Nanobody variants against a PhnB-like protein

A methionine lies on a strand of the target site, among aromatic, polar and other nonpolar side chains, with loops completing the surface. The target is a PhnB-like domain-containing protein from Bacillales, possibly a single domain of it, and the binder is a 119-residue nanobody. All structures and binding outcomes here are computed, not measured.

Target sequence: MGIQLNPYLMSTDAKGQANFYVEALGGEILTLKTYGETPGTPEAIKDKVMHLAVKVAGSNMLMMSDTLEQTPVNTSISLALTYDNEEEAKEIYAKLGEGGEFKHPFEKQVWGEYYGDLVDKYGVTWMVTAP

Starting nanobody: QWQLVESGGGLVQAGGSLRLSCTASGFSVSTSYMGWYRQTAGNEREWVAHINLVGGTEYADSVKGRFTISRDNAKNTVYLQMNSLKPEDTAVYYCAAYQFPGTIAYEYWGQGTPVTVSS

Folding the sequences together gives this model.
């Protein structure tokens, strides 16, 4: 097996977050296991995600788990997306930023390339680039 | 071959403490979702605590604030520190491991270790 590096995200709504990324970036949820699939799980947490893996933006895989505690916004890590054309990248930037905060507007830089960044509604920071 | 072996159970007075251990062989606890469950006679097994792949912990409401799950990667062992024990905590305690290599989930169980909390 090859060496893998996959972001692992903690969420308070991992299933919703994964579906949001599939809708925005394309892809599919590959694996999802809930606490309710383990013995004797209380009704209040049965639908919480123990583990999920979601393929997005081509063949990139993210993994997530639910937590019962609020996850603070983390700005020390950004997920970078590089697209082949600016129109697709602009659409992706807009979709990811829905309900969140657009930080650097997606626009052409002085050297001709496009760049923007945002914090999505789940607190994840994204950088989007295109030629 | 994979194996989970629980230890540390026994008889303890209410208000006392015990530390349960779960030692794995054949796989690493550091890359597994590890959990503790308990069962009383005639009842279904109930979830007690989990430690996930990145070290995050979750607890059943009945034990929150009293029990702590932890990992020792050097010994390939997961612990359940049980403080302020109550007679209601009397059960056989089981360790479980869940592995998610890619898109497949695997589930492993230990044989259990009995805990009795006397009033």
């Amino acid at each position: 097996m090859g060496i893998q590096l996959n972001p692992y995200l903690m969420s308070t709504d991992a299933k919703g977050q994964a579906n949001f990324y599939v809708e925005a970036l394309g892809g599919e949820i590959l694996t999802l296991k809930t606490y309710g699939e383990t013995p004797g799980t209380p009704e209040a947490i049965k639908d919480k995600v123990m583990h999920l893996a979601v393929k997005v933006a081509g063949s990139n895989m993210l993994m997530m788990s639910d937590t019962l505690e609020q996850t603070p916004v983390n700005t020390s890590i950004s997920l970078a997306l590089t697209y082949d054309n600016e129109e697709e990248a602009k659409e992706i930037y807009a979709k990811l930023g829905e309900g969140g905060e657009f930080k650097h507007p997606f626009e052409k830089q002085v050297w001709g390339e496009y760049y923007g960044d945002l914090v999505d509604k789940y607190g994840v920071t994204w950088m989007v680039t295109a030629p | 071959q994979w194996q989970l072996v629980e230890s540390g159970g026994g008889l303890v007075q209410a208000g006392g403490s015990l530390r349960l251990s779960c030692t794995a062989s054949g796989f690493s606890v550091s890359t597994s979702y590890m959990g503790w469950y308990r069962q009383t006679a005639g009842n279904e097994r109930e979830w007690v605590a989990h430690i996930n792949l990145v070290g995050g912990t979750e607890y059943a409401d009945s034990v929150k604030g009293r029990f702590t799950i932890s990992r020792d990667n050097a010994k390939n062992t997961v612990y359940l520190q049980m403080n302020s024990l109550k007679p209601e905590d009397t059960a056989v305690y089981y360790c479980a491991a869940y592995q998610f290599p890619g898109t497949i989930a695997y589930e492993y169980w230990g044989q259990g270790t009995p805990v009795t909390v006397s009033s």

Numbering runs sequentially along each chain and follows no antibody scheme. All edits are to the binder, whose variable loops are CDR1, CDR2 and CDR3.

Round 1. The edits are Y to I at position 33 in CDR1 and Y to L at position 98 in CDR3. Both tyrosines rest on target M50, and Y98 also meets target K33 and T38. There is reason to expect weaker binding from this pair. No reliable pose emerges, so lost aromatic packing is only a possible cause.

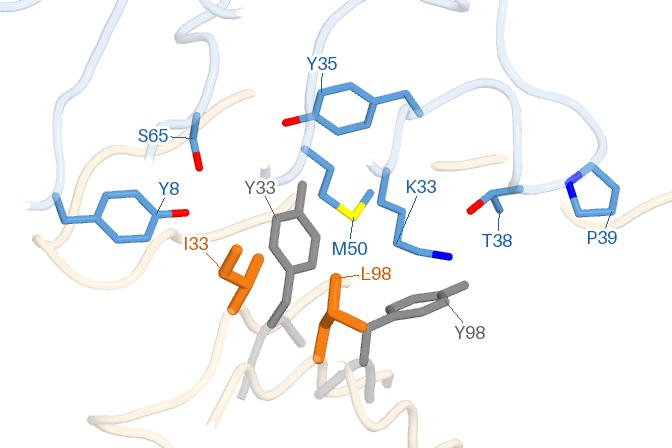
Y to I at position 33 and Y to L at position 98, with old side chains gray, new ones orange, and target residues, including K33, T38 and M50, blue. Only one of the repeated predictions is pictured each time, with dashes for its possible hydrogen bonds; the text counts only contacts that most of the models share.

Round 2. The edit is N to D at position 52 in CDR2, where the asparagine grazes target M10 and S65. The predicted consequence for complex formation is a gain, and the edit is kept. D52 hydrogen-bonds to the backbone of target L68, probably anchoring that loop. Elsewhere, binder Y33 gains contact with target S65 and binder W47 with target G40 and T41, while binder R45 and E58 lose hydrogen bonds.

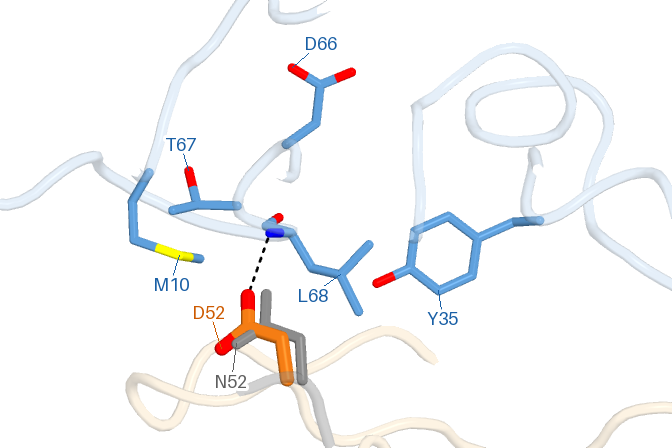
N to D at position 52 near target M10 and L68, with the old binder laid onto the new pose.

Round 3. G to Q at position 56 in CDR2 accompanies T to I at position 103 in CDR3. G56 brushes target L68 and E69, and T103 lies against target L30 and T31. Due to these edits, the modelled interaction is undermined. The variant cannot be placed reliably, leaving the cause open.

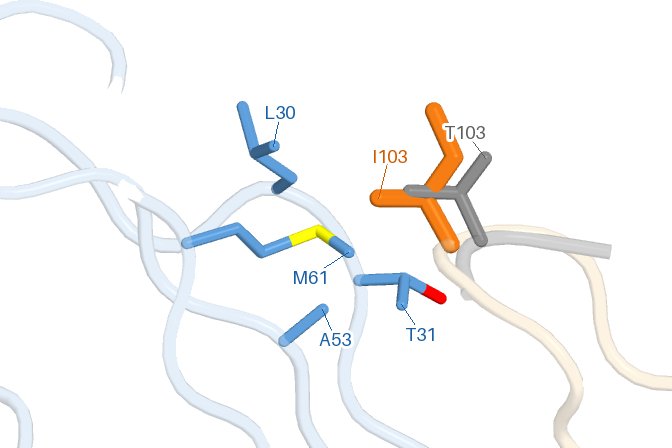
T to I at position 103 near target L30 and T31.

Round 4. E to D at position 58 in CDR2 joins T to N at position 103. E58 contacts target I45 and L68, and T103 contacts target L30 and T31. Binding is expected to be weaker. No dependable structure shows why, though both replacements offer less nonpolar surface for packing.

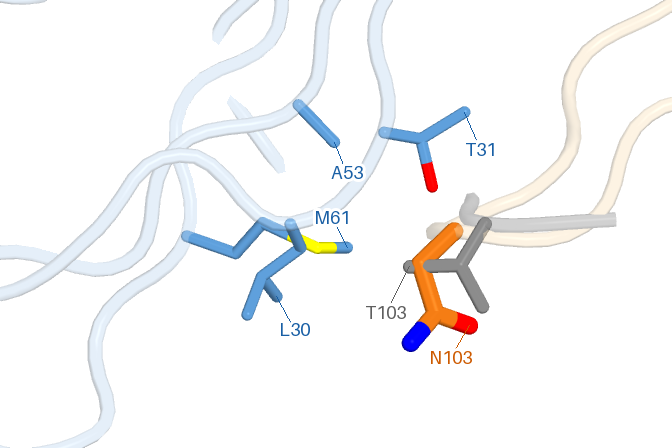
T to N at position 103 near target L30 and T31.

Round 5. The edits are Y to V at position 33 and G to A at position 102 in CDR3. Y33 now hydrogen-bonds to target Y8, S65 and the M50 backbone, while the G102 backbone bonds to target H51. The computed consequence is little difference, and neither edit is kept. V33 nestles against target Y35 and M50, perhaps offsetting the lost bonds, and A102 preserves the backbone bond.

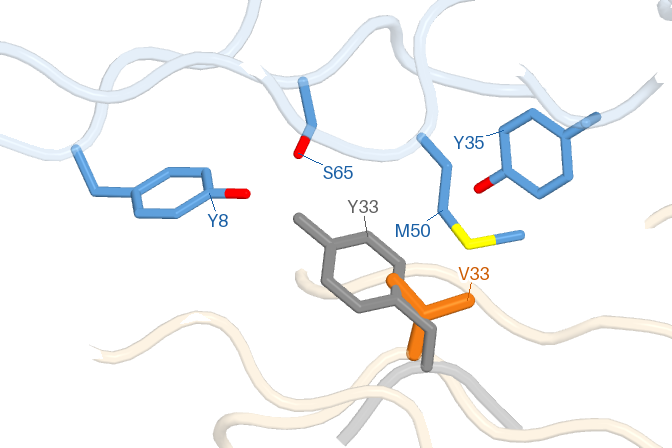
Y to V at position 33 among target Y8, Y35, M50 and S65.

Round 6. Y to K at position 33 comes with V to Y at position 54 in CDR2. Y33 engages target Y8, M50 and S65, and V54 touches target M10. Due to this pair, the predicted interaction is severely undermined. The pose is uncertain, but a charge beside target M50 or extra bulk beside target M10 could be responsible.

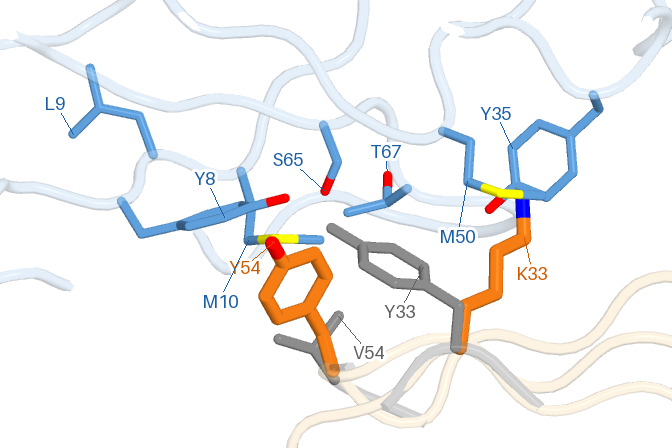
Y to K at position 33 and V to Y at position 54, laid onto the earlier pose near target M10 and M50.

Round 7. The edit is D to Y at position 52, whose aspartate bonds to the backbone of target L68. There is reason to expect that it weakens binding. No trustworthy pose results, but a large ring plausibly cannot reproduce the short carboxylate's hydrogen bond.

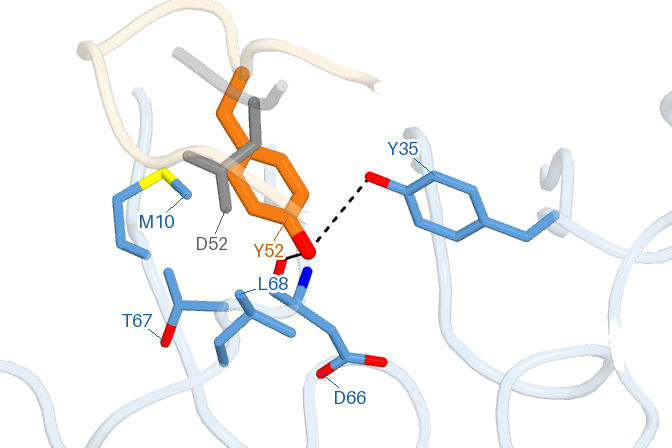
D to Y at position 52 near target T67 and L68.

Round 8. H to M at position 50 in CDR2 accompanies F to L at position 100 in CDR3. H50 meets target Y35 and L68, while F100 lies against target K33, M50 and H51. For complex formation, the prediction is a loss. The new contacts are unresolved, and removing either flat ring might spoil the fit.

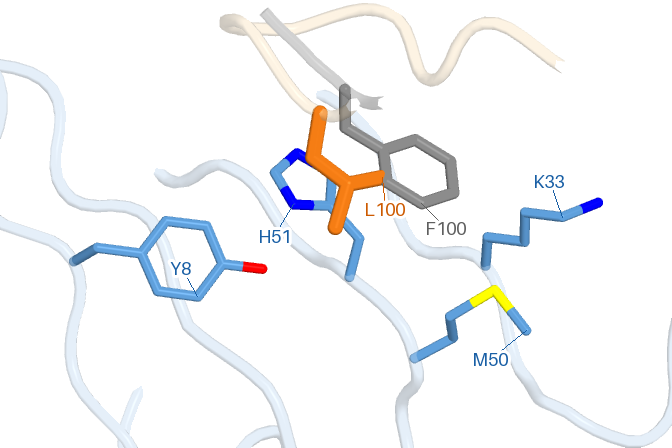
F to L at position 100 near target K33, M50 and H51.

Round 9. The edits are F to D at position 100 and G to Y at position 102. F100 rests on target K33, M50 and H51, and the G102 backbone bonds to that histidine. The modelled interaction is greatly undermined as a result, with no credible pose. Aspartate may forfeit nonpolar packing, or tyrosine may crowd a place that accommodates alanine.

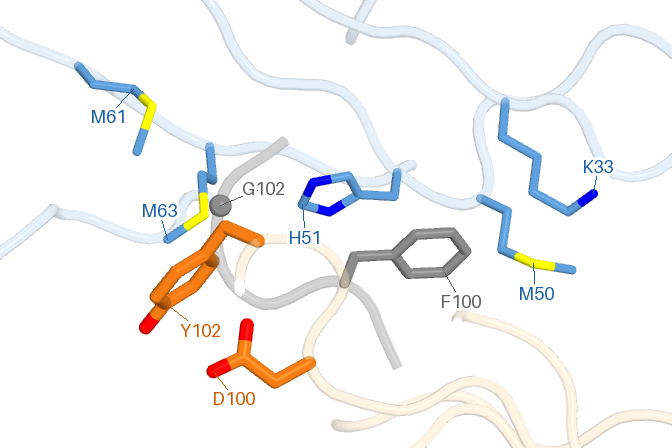
F to D at position 100 and G to Y at position 102, laid onto the earlier pose near target M50 and H51.

Round 10. G to A at position 55 in CDR2 joins E to Y at position 58. G55 skims target E69, and E58 contacts target I45 and L68. Binding is expected to be about as strong as before, and neither edit is kept. A55 makes no lasting contact. Y58 bonds to the backbone of target L68 while binder D52 loses that bond, suggesting an even exchange.

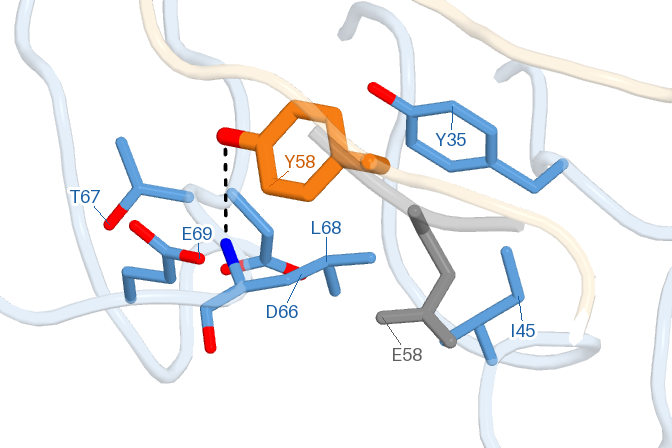
E to Y at position 58 near target I45 and L68.

Round 11. The edits are H to F at position 50 and A to E at position 105 in CDR3. H50 touches target Y35 and L68, whereas A105 has no steady partner. The predicted consequence is a gain, and both edits enter the best design so far. F50 meets target Y35, T38 and M50, and E105 forms a salt bridge with target K33, although binder framework residues Y37 and W47 lose some contacts. Charge pairing is a plausible reason, but neither edit is tested alone.

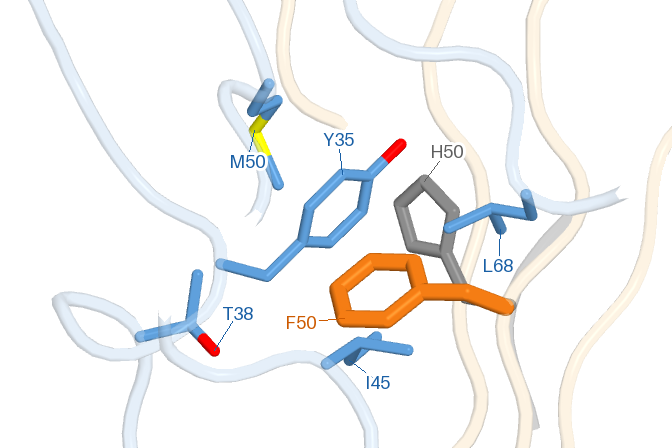
H to F at position 50 near target Y35, T38 and M50.

Round 12. F to H at position 50, a reversion, comes with E to A at position 58. F50 contacts target Y35, T38 and M50, and E58 contacts target I45 and L68. Due to these edits, the computed interaction is reinforced, and both are carried forward. H50 rests on target Y35, A58 keeps the glutamate's partners, and binder Y37 and W47 gain contacts with target T38. Alanine may suit the nonpolar patch better than a charge, and histidine may leave the framework more room.

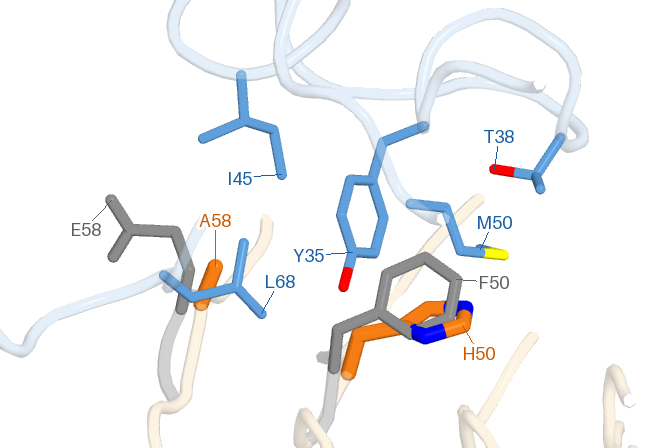
F to H at position 50 and E to A at position 58 near target Y35, I45 and L68.

Round 13. G to L at position 55 accompanies F to Q at position 100. G55 grazes target E69, and F100 lies against target K33, M50 and H51. There is reason to expect far weaker binding than in the best design so far. L55 still only skims the target. Q100 hydrogen-bonds to target T31 and H51 but leaves K33 and M50, and binder W47 loses its bond to target T38. Polar bonds seem a poor substitute for the ring's packing, though the leucine may also contribute.

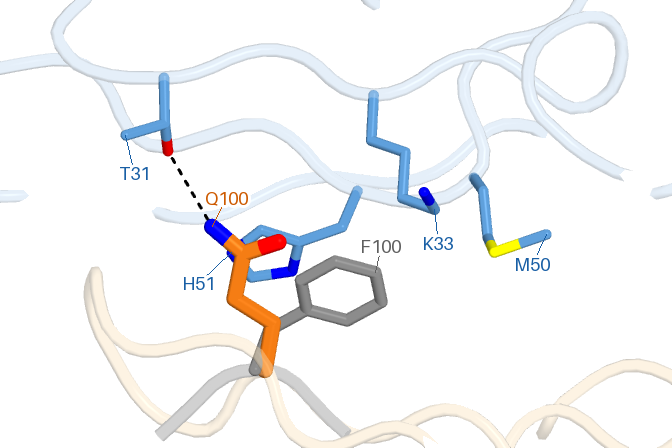
F to Q at position 100 among target T31, K33, M50 and H51.

Round 14. The edits are G to Y at position 55 and T to D at position 103. G55 brushes target E69, and T103 touches target L30 and T31. The modelled consequence for complex formation is a loss. Y55 adds no firm contact, and D103 retains only target L30. A charge beside that leucine may be costly, as may losing the flexible glycine.

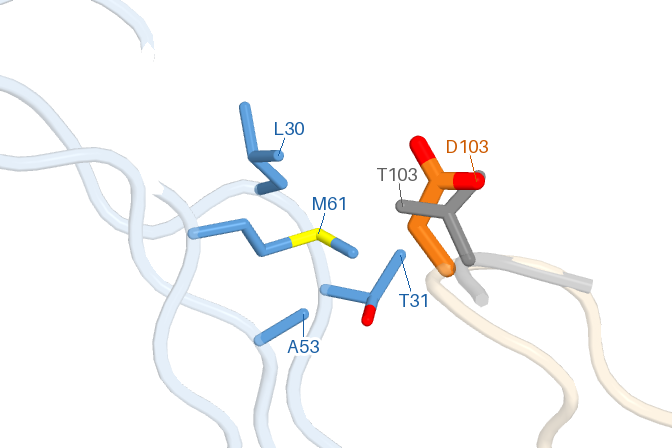
T to D at position 103 near target L30 and T31.

Round 15. G to H at position 56 joins A to Y at position 58. G56 skims target L68 and E69, and A58 sits against target I45 and L68. Due to this pair, the predicted interaction is undermined. H56 reaches target T67, but Y58 keeps only target L68, and binder W47 loses contact with target T38, G40 and T41. The added bulk may ease the framework away from that loop.

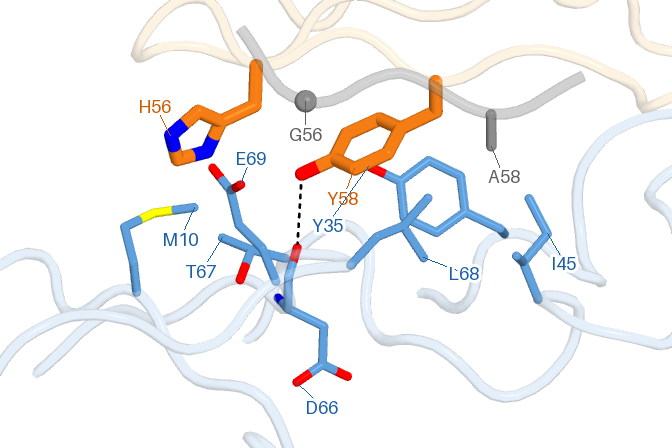
G to H at position 56 and A to Y at position 58 near target I45, T67 and L68.

The best design overall comes from round 12 and carries N to D at position 52, E to A at position 58 and A to E at position 105. It is predicted to bind far better than the start, with moderate confidence in the modelled interface.

Final nanobody: QWQLVESGGGLVQAGGSLRLSCTASGFSVSTSYMGWYRQTAGNEREWVAHIDLVGGTAYADSVKGRFTISRDNAKNTVYLQMNSLKPEDTAVYYCAAYQFPGTIEYEYWGQGTPVTVSS

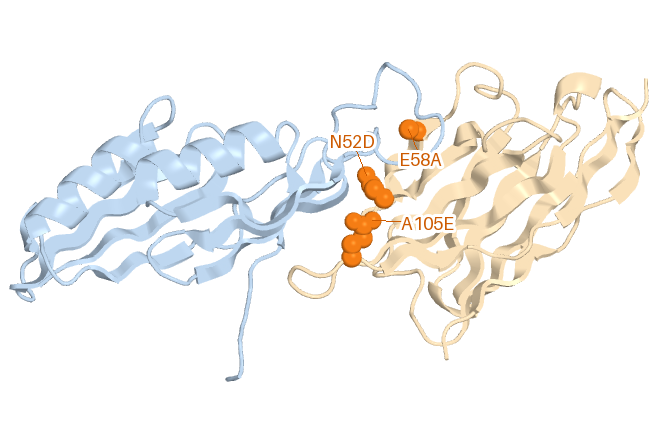
The final complex, with the target pale blue, the binder pale orange and the side chains that differ from the start as orange spheres.

Against this target, the predictions favor aromatic packing around target M50 and K33, supplied by binder Y98 and F100, with E105 pairing with the lysine. Binder position 33 also covers the methionine and accepts tyrosine or valine. At target L68 they favor a short hydrogen-bond acceptor, binder D52, and a small nonpolar A58, the latter in combination with binder H50 against target Y35. Framework Y37, W47 and W109 hold the target loop around P39, although no edit tests them, and binder T103 fits against target L30 and T31. The predictions disfavor tyrosine at binder position 52 and, on the evidence of paired edits only, replacing F100 or T103, putting lysine at 33, or adding large side chains at 54 to 56 or 102.